Mutating a nanobody against a Pelotomaculum DUF2493 protein

The target is a DUF2493 domain-containing protein from Pelotomaculum sp.: MIVIICGDRNWTDEDTIDEYIKTLPPNSTIIHGNYRGVDKKAAKLGTLRGHRVIPMDAEWSKYRRGAGPIRNRRMLEEGQPDLVVAFHDDLSRSKGTADMLGQAEARGIPTEVRRSKQY

The starting binder is a nanobody: QLQLVESGGGLVQAGGSLRLSCTASGFASLMGWFRQGPGKEREFVASIAWHGGTTYYADSVKGRFTISRDNAKNTLYLQMNSLKSEDTAVYYCAAARPVYIDLTSSESGFNYWGKGTRVTVSS

Backbone model:
């Protein structure tokens, strides 16, 4: 299974991410934006569980404010994911996570949002 | 912006059957049906996830109603059997973009809505 994982750059709830990653078939692929919070935690947990982990950094120096959306498009085009999963409690507070989800939806790729255990 | 158009409502006698359809202008990971009876709050009826294997039903319709979807046509269906007078309502198609996993049967989890189609069940 190929999944894009994105979300809150200030996320602290590793257990919710690990609970999702536990459900992945063996030798799945996790694609992420290589940023702090959800991305970094998913990369660590995915590696520990034996999955292929592919970071895709945004090119901030090249594209400035457009770097995030361009990287999100690359993740979809190059990754060909089965699903996009976001970890975030309030999407109105994250344009980057909302953009990732919106681009996936426009391509007919399924999306899910998972909230912290406090919800 | 996702647009949802219901069809298939009408008048039917108790014990009868009716099939509702909803055509969406694009893909949505979760689609569902809600209904609002006279003088009542809008209530959840059924929802179905994108892979078609995960379905959710209100207790009041389990065993009588079947939700299904055709992802190639972006079309949602509700097969309603053994209809009762208490099923009389305006039925709304709804969709979620994105899907909050904990809100698959809650009105707050759906952010796109059709105008509704009326179902009247006569005794």
């Amino acid at each position: 299974m190929i999944v894009i994982i994105c979300g809150d750059r200030n996320w602290t709830d590793e257990d919710t991410i690990d609970e999702y990653i536990k459900t992945l078939p063996p030798n799945s692929t996790i694609i992420h934006g290589n940023y702090r919070g959800v991305d970094k935690k998913a990369a660590k947990l995915g590696t520990l569980r034996g999955h292929r982990v592919i970071p895709m950094d945004a090119e901030w120096s090249k594209y400035r404010r457009g770097a995030g959306p361009i990287r999100n498009r690359r993740m979809l085009e190059e990754g060909q994911p089965d699903l996009v999963v976001a970890f975030h409690d309030d999407l109105s507070r994250s344009k980057g996570t909302a953009d990732m989800l919106g681009q996936a939806e426009a391509r007919g790729i399924p999306t899910e949002v998972r909230r912290s255990k406090q919800y | 912006q996702l647009q949802l158009v219901e069809s298939g409502g009408g008048l039917v006698q108790a014990g009868g059957s009716l099939r509702l359809s909803c055509t969406a202008s694009g893909f949505a990971s979760l689609m569902g049906w809600f209904r609002q009876g006279p003088g009542k709050e809008r209530e959840f009826v059924a929802s179905i996830a994108w892979h078609g294997g995960t379905t959710y039903y209100a207790d009041s319709v389990k065993g009588r109603f079947t939700i299904s979807r055709d992802n190639a046509k972006n079309t949602l269906y509700l097969q309603m059997n053994s209809l009762k007078s208490e099923d009389t309502a305006v039925y709304y198609c709804a969709a979620a973009r994105p899907v909050y996993i904990d809100l698959t049967s809650s009105e707050s989890g759906f952010n796109y809505w059709g105008k509704g189609t009326r179902v009247t069940v006569s005794s």

The site centers on the target strand from Thr111 to Arg114, flanked by loop residues Gly108 to Pro110 and Arg115, with helical Leu91, Leu101 and Glu105 nearby. Numbering is sequential along each chain, without an antibody scheme.

All structures and binding outcomes here are computed, and none has been measured. Each mutant is built on and compared with the best design so far, called the template.

Problem: Binder Trp50 rests against target Pro110. Does changing tryptophan 50 to arginine give the target a stronger partner?

Solution: Yes, a stronger partner is predicted, and it becomes the template. Arginine keeps the proline contact, while binder His51 now reaches target Leu83 and Pro110, and binder Phe27 reaches target Glu105. Removing the bulky ring may let these neighbors settle closer.

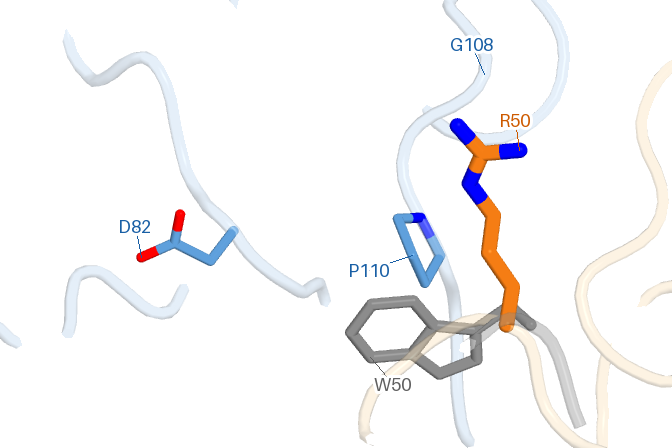
Tryptophan 50 (old side chain, gray) to arginine (new, orange), beside target Asp82, Gly108 and Pro110 (blue). Throughout, dashed lines are the polar contacts of just the one model drawn; the text counts only contacts that most of the models share.

Problem: Binder Tyr100 lies against target Leu91, Val113 and Arg115. If we mutate tyrosine 100 to arginine, should we expect improvement?

Solution: No, expect a steep decline. The template stays, and the mutant has no reliable pose. Plausibly, arginine covers the nonpolar patch poorly and is repelled by target Arg115.

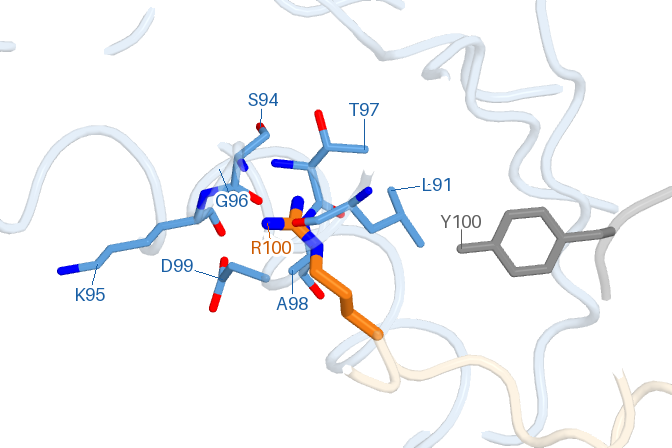
Tyrosine 100 to arginine, overlaid on the template's pose, with target Leu91 and Ser94 through Asp99.

Problem: Binder Ser29 hydrogen bonds to target Thr111, including its backbone, and binder Leu103 grazes target Arg115. Before we order serine 29 to threonine with leucine 103 to isoleucine, does the pair hurt binding?

Solution: Yes, predicted binding suffers badly, so both are dropped. The nanobody cannot be placed with confidence. Both new side chains branch next to the backbone and might crowd it, but either could be responsible.

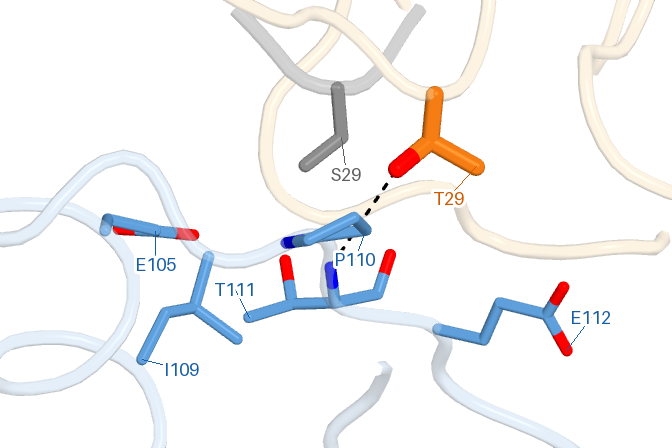
Serine 29 to threonine, near target Pro110, Thr111 and Glu112.

Problem: Binder Arg50 touches target Pro110. What happens if we change arginine 50 to methionine?

Solution: Predicted binding is roughly unchanged, and the template keeps arginine. Methionine makes no lasting target contact, suggesting that the earlier gain owes more to losing tryptophan than to adding a charge.

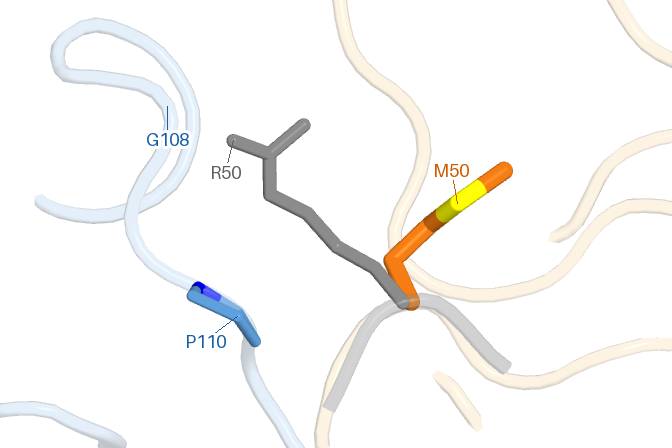
Arginine 50 to methionine, beside target Gly108 and Pro110.

Problem: Binder Ile101 sits against target Glu112 and Arg114 and shares a backbone hydrogen bond with Val113, while binder Thr104 has no regular partner. Does isoleucine 101 to tyrosine with threonine 104 to serine cost us anything?

Solution: Yes, computed binding weakens, and the template stands. Tyrosine preserves isoleucine's contacts, but binder Phe27 loses target Glu105 and binder Pro98 loses target Leu101. The pair may shift how the nanobody sits.

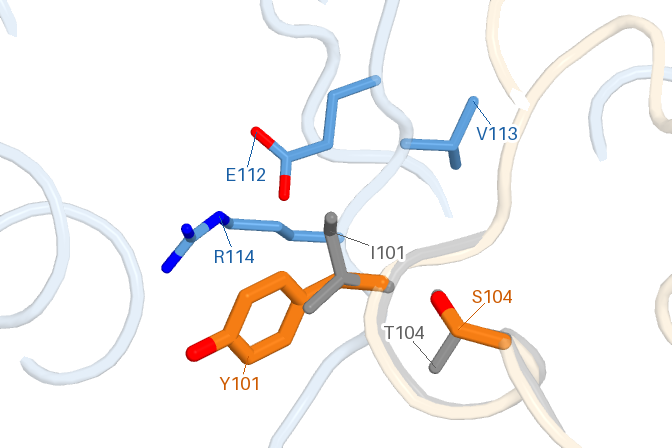
Isoleucine 101 to tyrosine and threonine 104 to serine, with target Glu112, Val113 and Arg114.

Problem: Binder Phe27 covers target Glu105 and Gly108 through Pro110, and binder Asp102 forms a salt bridge with target Arg115. Does phenylalanine 27 to tyrosine with aspartate 102 to serine make a stronger partner?

Solution: No, a far weaker one is predicted, and it is set aside. No dependable pose emerges. Serine cannot replace the bridge's negative charge, though tyrosine's added hydroxyl may also contribute.

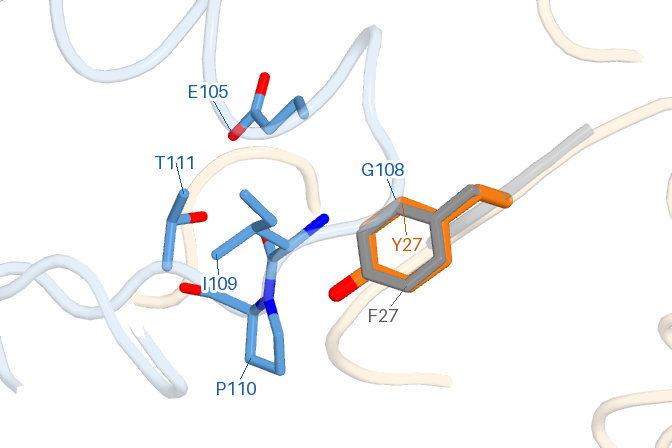
Phenylalanine 27 to tyrosine, with target Glu105 and Gly108 through Thr111.

Problem: Binder Tyr100 touches target Leu91, Val113 and Arg115, while binder Ile101 lines target Glu112 through Arg114. If we introduce tyrosine 100 to isoleucine and isoleucine 101 to aspartate, should the binder improve?

Solution: No, expect a large decline, so neither is kept. The binding mode becomes uncertain. Together the mutations remove an aromatic ring and add a charged residue that favors strands poorly, which could undo the backbone pairing.

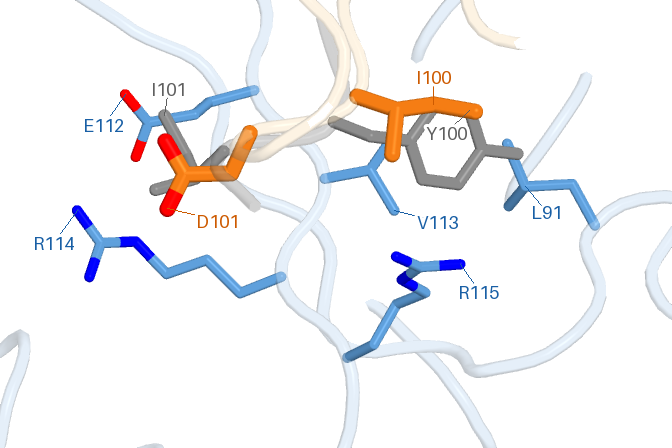
Tyrosine 100 to isoleucine and isoleucine 101 to aspartate, near target Leu91 and Glu112 through Arg115.

Problem: Binder Val99 shares a backbone hydrogen bond with target Val113, and binder Thr104 makes no consistent contact. Does valine 99 to serine with threonine 104 to valine hurt binding?

Solution: No, it is predicted to help greatly, and this mutant becomes the template. Binder Ser99 bonds backbone to backbone with both target Thr111 and Val113, while Val104 on the binder remains unengaged. Binder Pro98 leaves target Leu91 and Leu101 for Thr111. The loop seems to pair more closely with the target strand, although neither mutation can be credited alone.

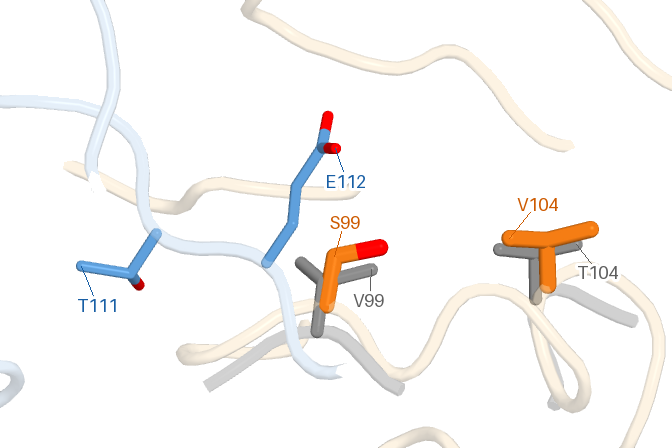
Valine 99 to serine and threonine 104 to valine, with target Thr111 and Glu112.

Problem: Binder Asn111 has no stable contact with the target. What happens if we go with asparagine 111 to aspartate?

Solution: Very little changes in predicted binding, so the template stays. Binder Pro98 picks up target Glu112 and binder Leu103 meets target Arg115, but the aspartate finds no partner. Its charge is probably too remote to matter.

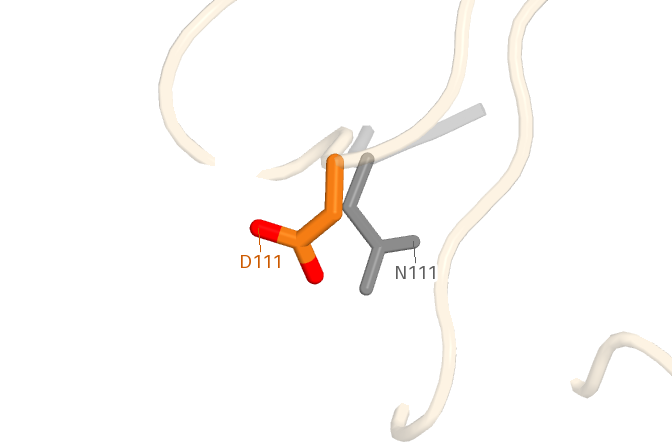
Binder asparagine 111 to aspartate, with no target residue near enough to draw.

Problem: Binder Phe27 lies across target Gly108, Ile109 and Pro110. Does phenylalanine 27 to tyrosine, by itself, cost us anything?

Solution: Yes, modelled binding falls, and phenylalanine stays. Tyrosine touches target Glu105 and Gly108 but gives up Ile109 and Pro110. Accommodating its polar hydroxyl may pull the ring off this nonpolar stretch.

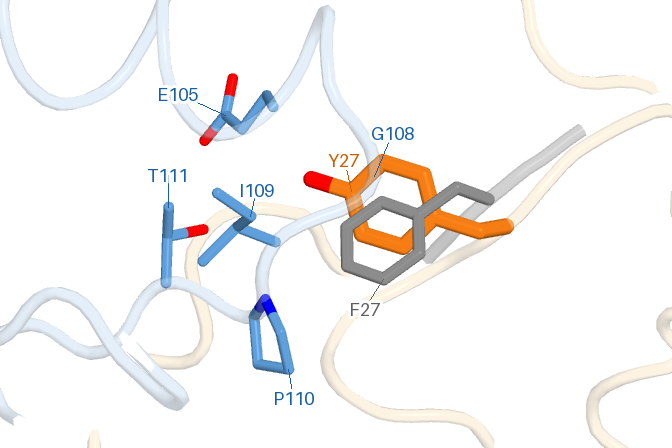
Phenylalanine 27 to tyrosine, beside target Glu105, Gly108, Ile109 and Pro110.

Problem: Binder Pro98 touches target Thr111 and Val113, and binder Ile101 runs along target Glu112 through Arg114. Does proline 98 to valine with isoleucine 101 to tyrosine give a stronger partner?

Solution: No, a weaker one is predicted, and it is not kept. The old contacts survive, binder Val98 adds target Glu105, and binder Arg97 gains a backbone hydrogen bond to target Thr111. These contacts do not explain the decline, though losing proline's rigidity could play a part.

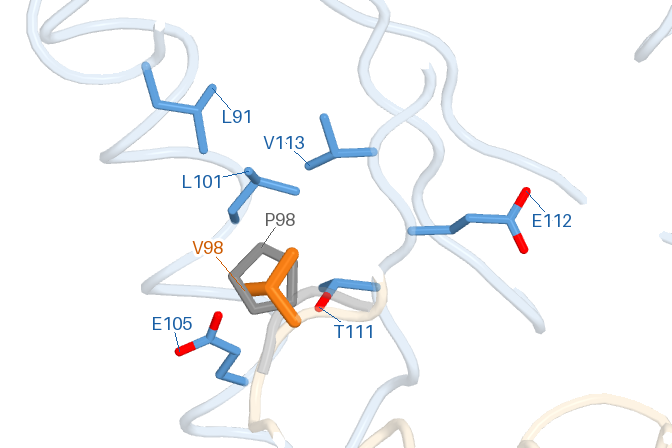
Proline 98 to valine, among target Leu91, Leu101, Glu105 and Thr111 through Val113.

Problem: The side chain of binder Ile101 meets target Glu112 and Arg114. If we change isoleucine 101 to glutamate, should we expect improvement?

Solution: No, expect a decline, so isoleucine remains. Glutamate touches the same residues and keeps the backbone bond to target Val113, but forms no salt bridge with Arg114. This spot may reward compact packing against the carbon stems of those charged side chains, and target Glu112 could repel another acid.

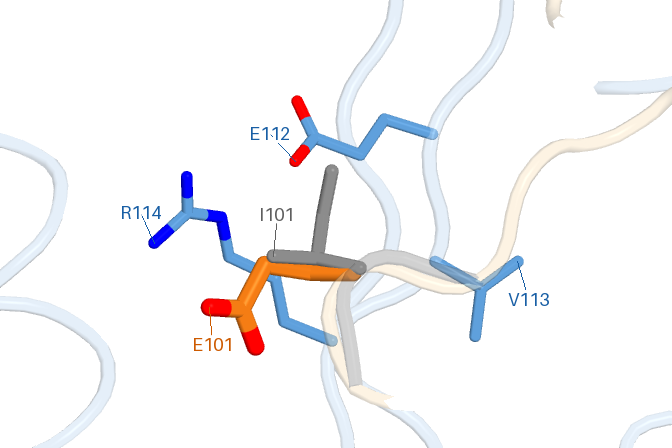
Isoleucine 101 to glutamate, with target Glu112, Val113 and Arg114.

Problem: Binder Ser29 hydrogen bonds to target Thr111, and binder Pro98 rests on target Thr111 and Val113. Before we order serine 29 to tyrosine with proline 98 to threonine, do they hurt binding?

Solution: Yes, predicted binding suffers severely, and the template holds. There is no trustworthy pose to inspect. Tyrosine may not fit in serine's place, threonine may loosen the loop, or both.

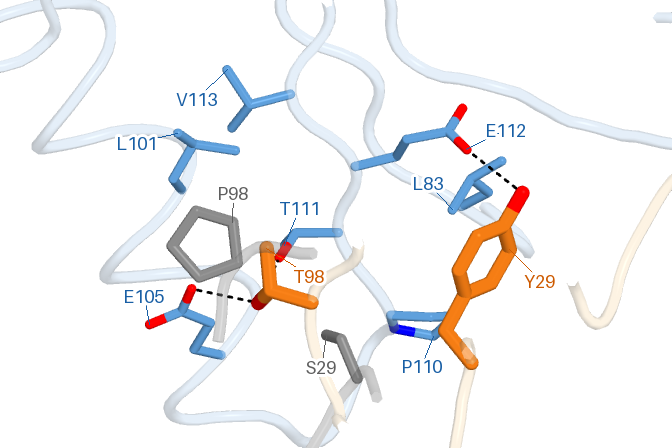
Serine 29 to tyrosine and proline 98 to threonine, near target Glu105 and Pro110 through Val113.

Problem: Binder Phe27 covers target Gly108 through Pro110, and binder Ser99 pairs with the backbone of target Thr111 and Val113. What happens with phenylalanine 27 to serine and serine 99 to tryptophan?

Solution: Computed binding gets much weaker, and both are discarded. The complex has no convincing arrangement. Stripping a ring from one contact and forcing a large one beside the strand could each be disruptive.

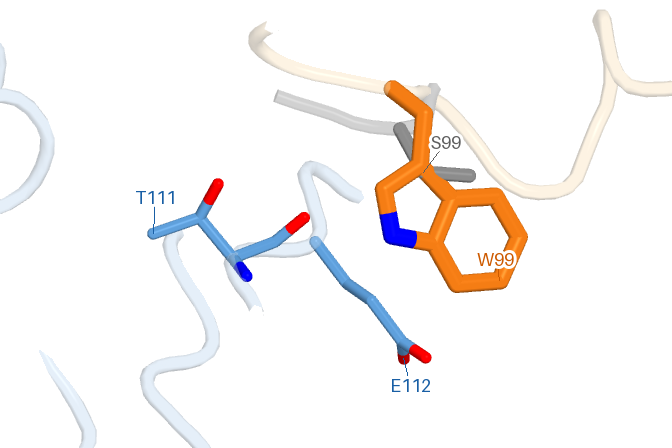
Serine 99 to tryptophan, overlaid on the template's pose, with target Thr111 and Glu112.

Problem: Binder Ser99 bonds to target Thr111 and Val113 through its backbone, and binder Leu103 just brushes target Arg115. Does serine 99 to histidine with leucine 103 to glycine cost us anything?

Solution: No, predicted binding holds about level, and the template is retained. Histidine keeps the backbone bonds and also touches target Glu112. Glycine makes no persistent contact, while binder Asp102 adds packing against target Arg115. Backbone pairing may matter more here than serine's hydroxyl.

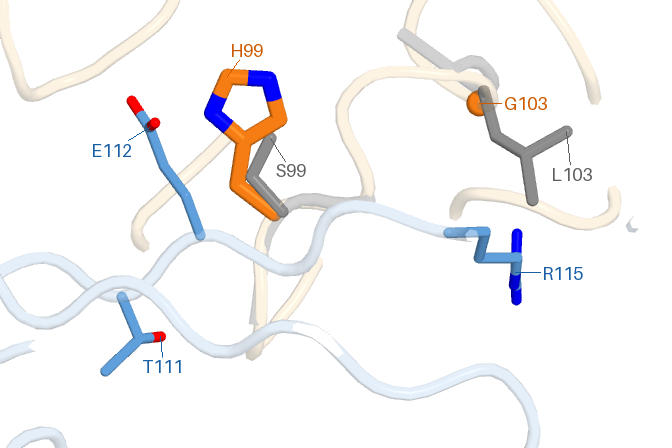
Serine 99 to histidine and leucine 103 to glycine, with target Thr111, Glu112 and Arg115.

The best design in the series carries tryptophan 50 to arginine, valine 99 to serine and threonine 104 to valine. Its predicted binding is far better than the starting nanobody's, and its interface is modelled with confidence.

Its sequence is: QLQLVESGGGLVQAGGSLRLSCTASGFASLMGWFRQGPGKEREFVASIARHGGTTYYADSVKGRFTISRDNAKNTLYLQMNSLKSEDTAVYYCAAARPSYIDLVSSESGFNYWGKGTRVTVSS

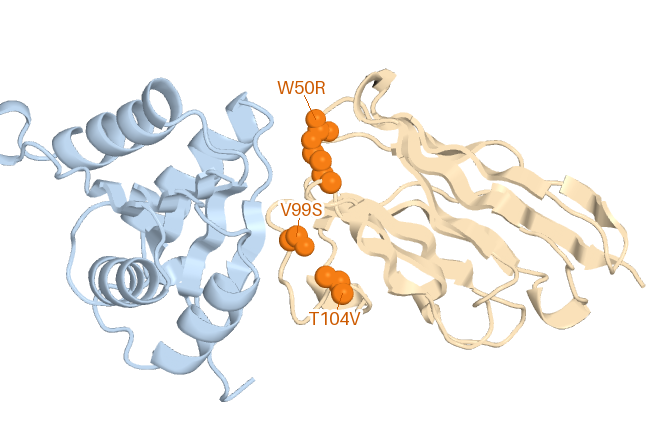
The final complex, with the target pale blue, the binder pale orange and side chains that differ from the start as orange spheres.

Against this target, the predictions favor a binder loop that pairs with the backbone of target Thr111 and Val113 through binder positions 99 and 101. Serine suits position 99 alongside Val104, and histidine is tolerated there alongside Gly103. Position 101 does best with compact, nonpolar isoleucine. Around them, the favored binder keeps Pro98 against the strand, aromatic Tyr100 over target Val113 and Arg115, and acidic Asp102 bridging to that same arginine.

Nearby, the predictions favor binder Phe27 on the target's Gly108 to Pro110 loop, a small Ser29 bonding to target Thr111, and flexible arginine or methionine over tryptophan at binder position 50. Support for binder Ser29, Pro98 and Asp102 is less direct, since each changes only in paired mutations.

On the binder, the predictions argue against tyrosine at 27, arginine at 100 and glutamate at 101. More tentatively, from paired mutations, they also advise avoiding tryptophan at 99 and tyrosine or aspartate at 101.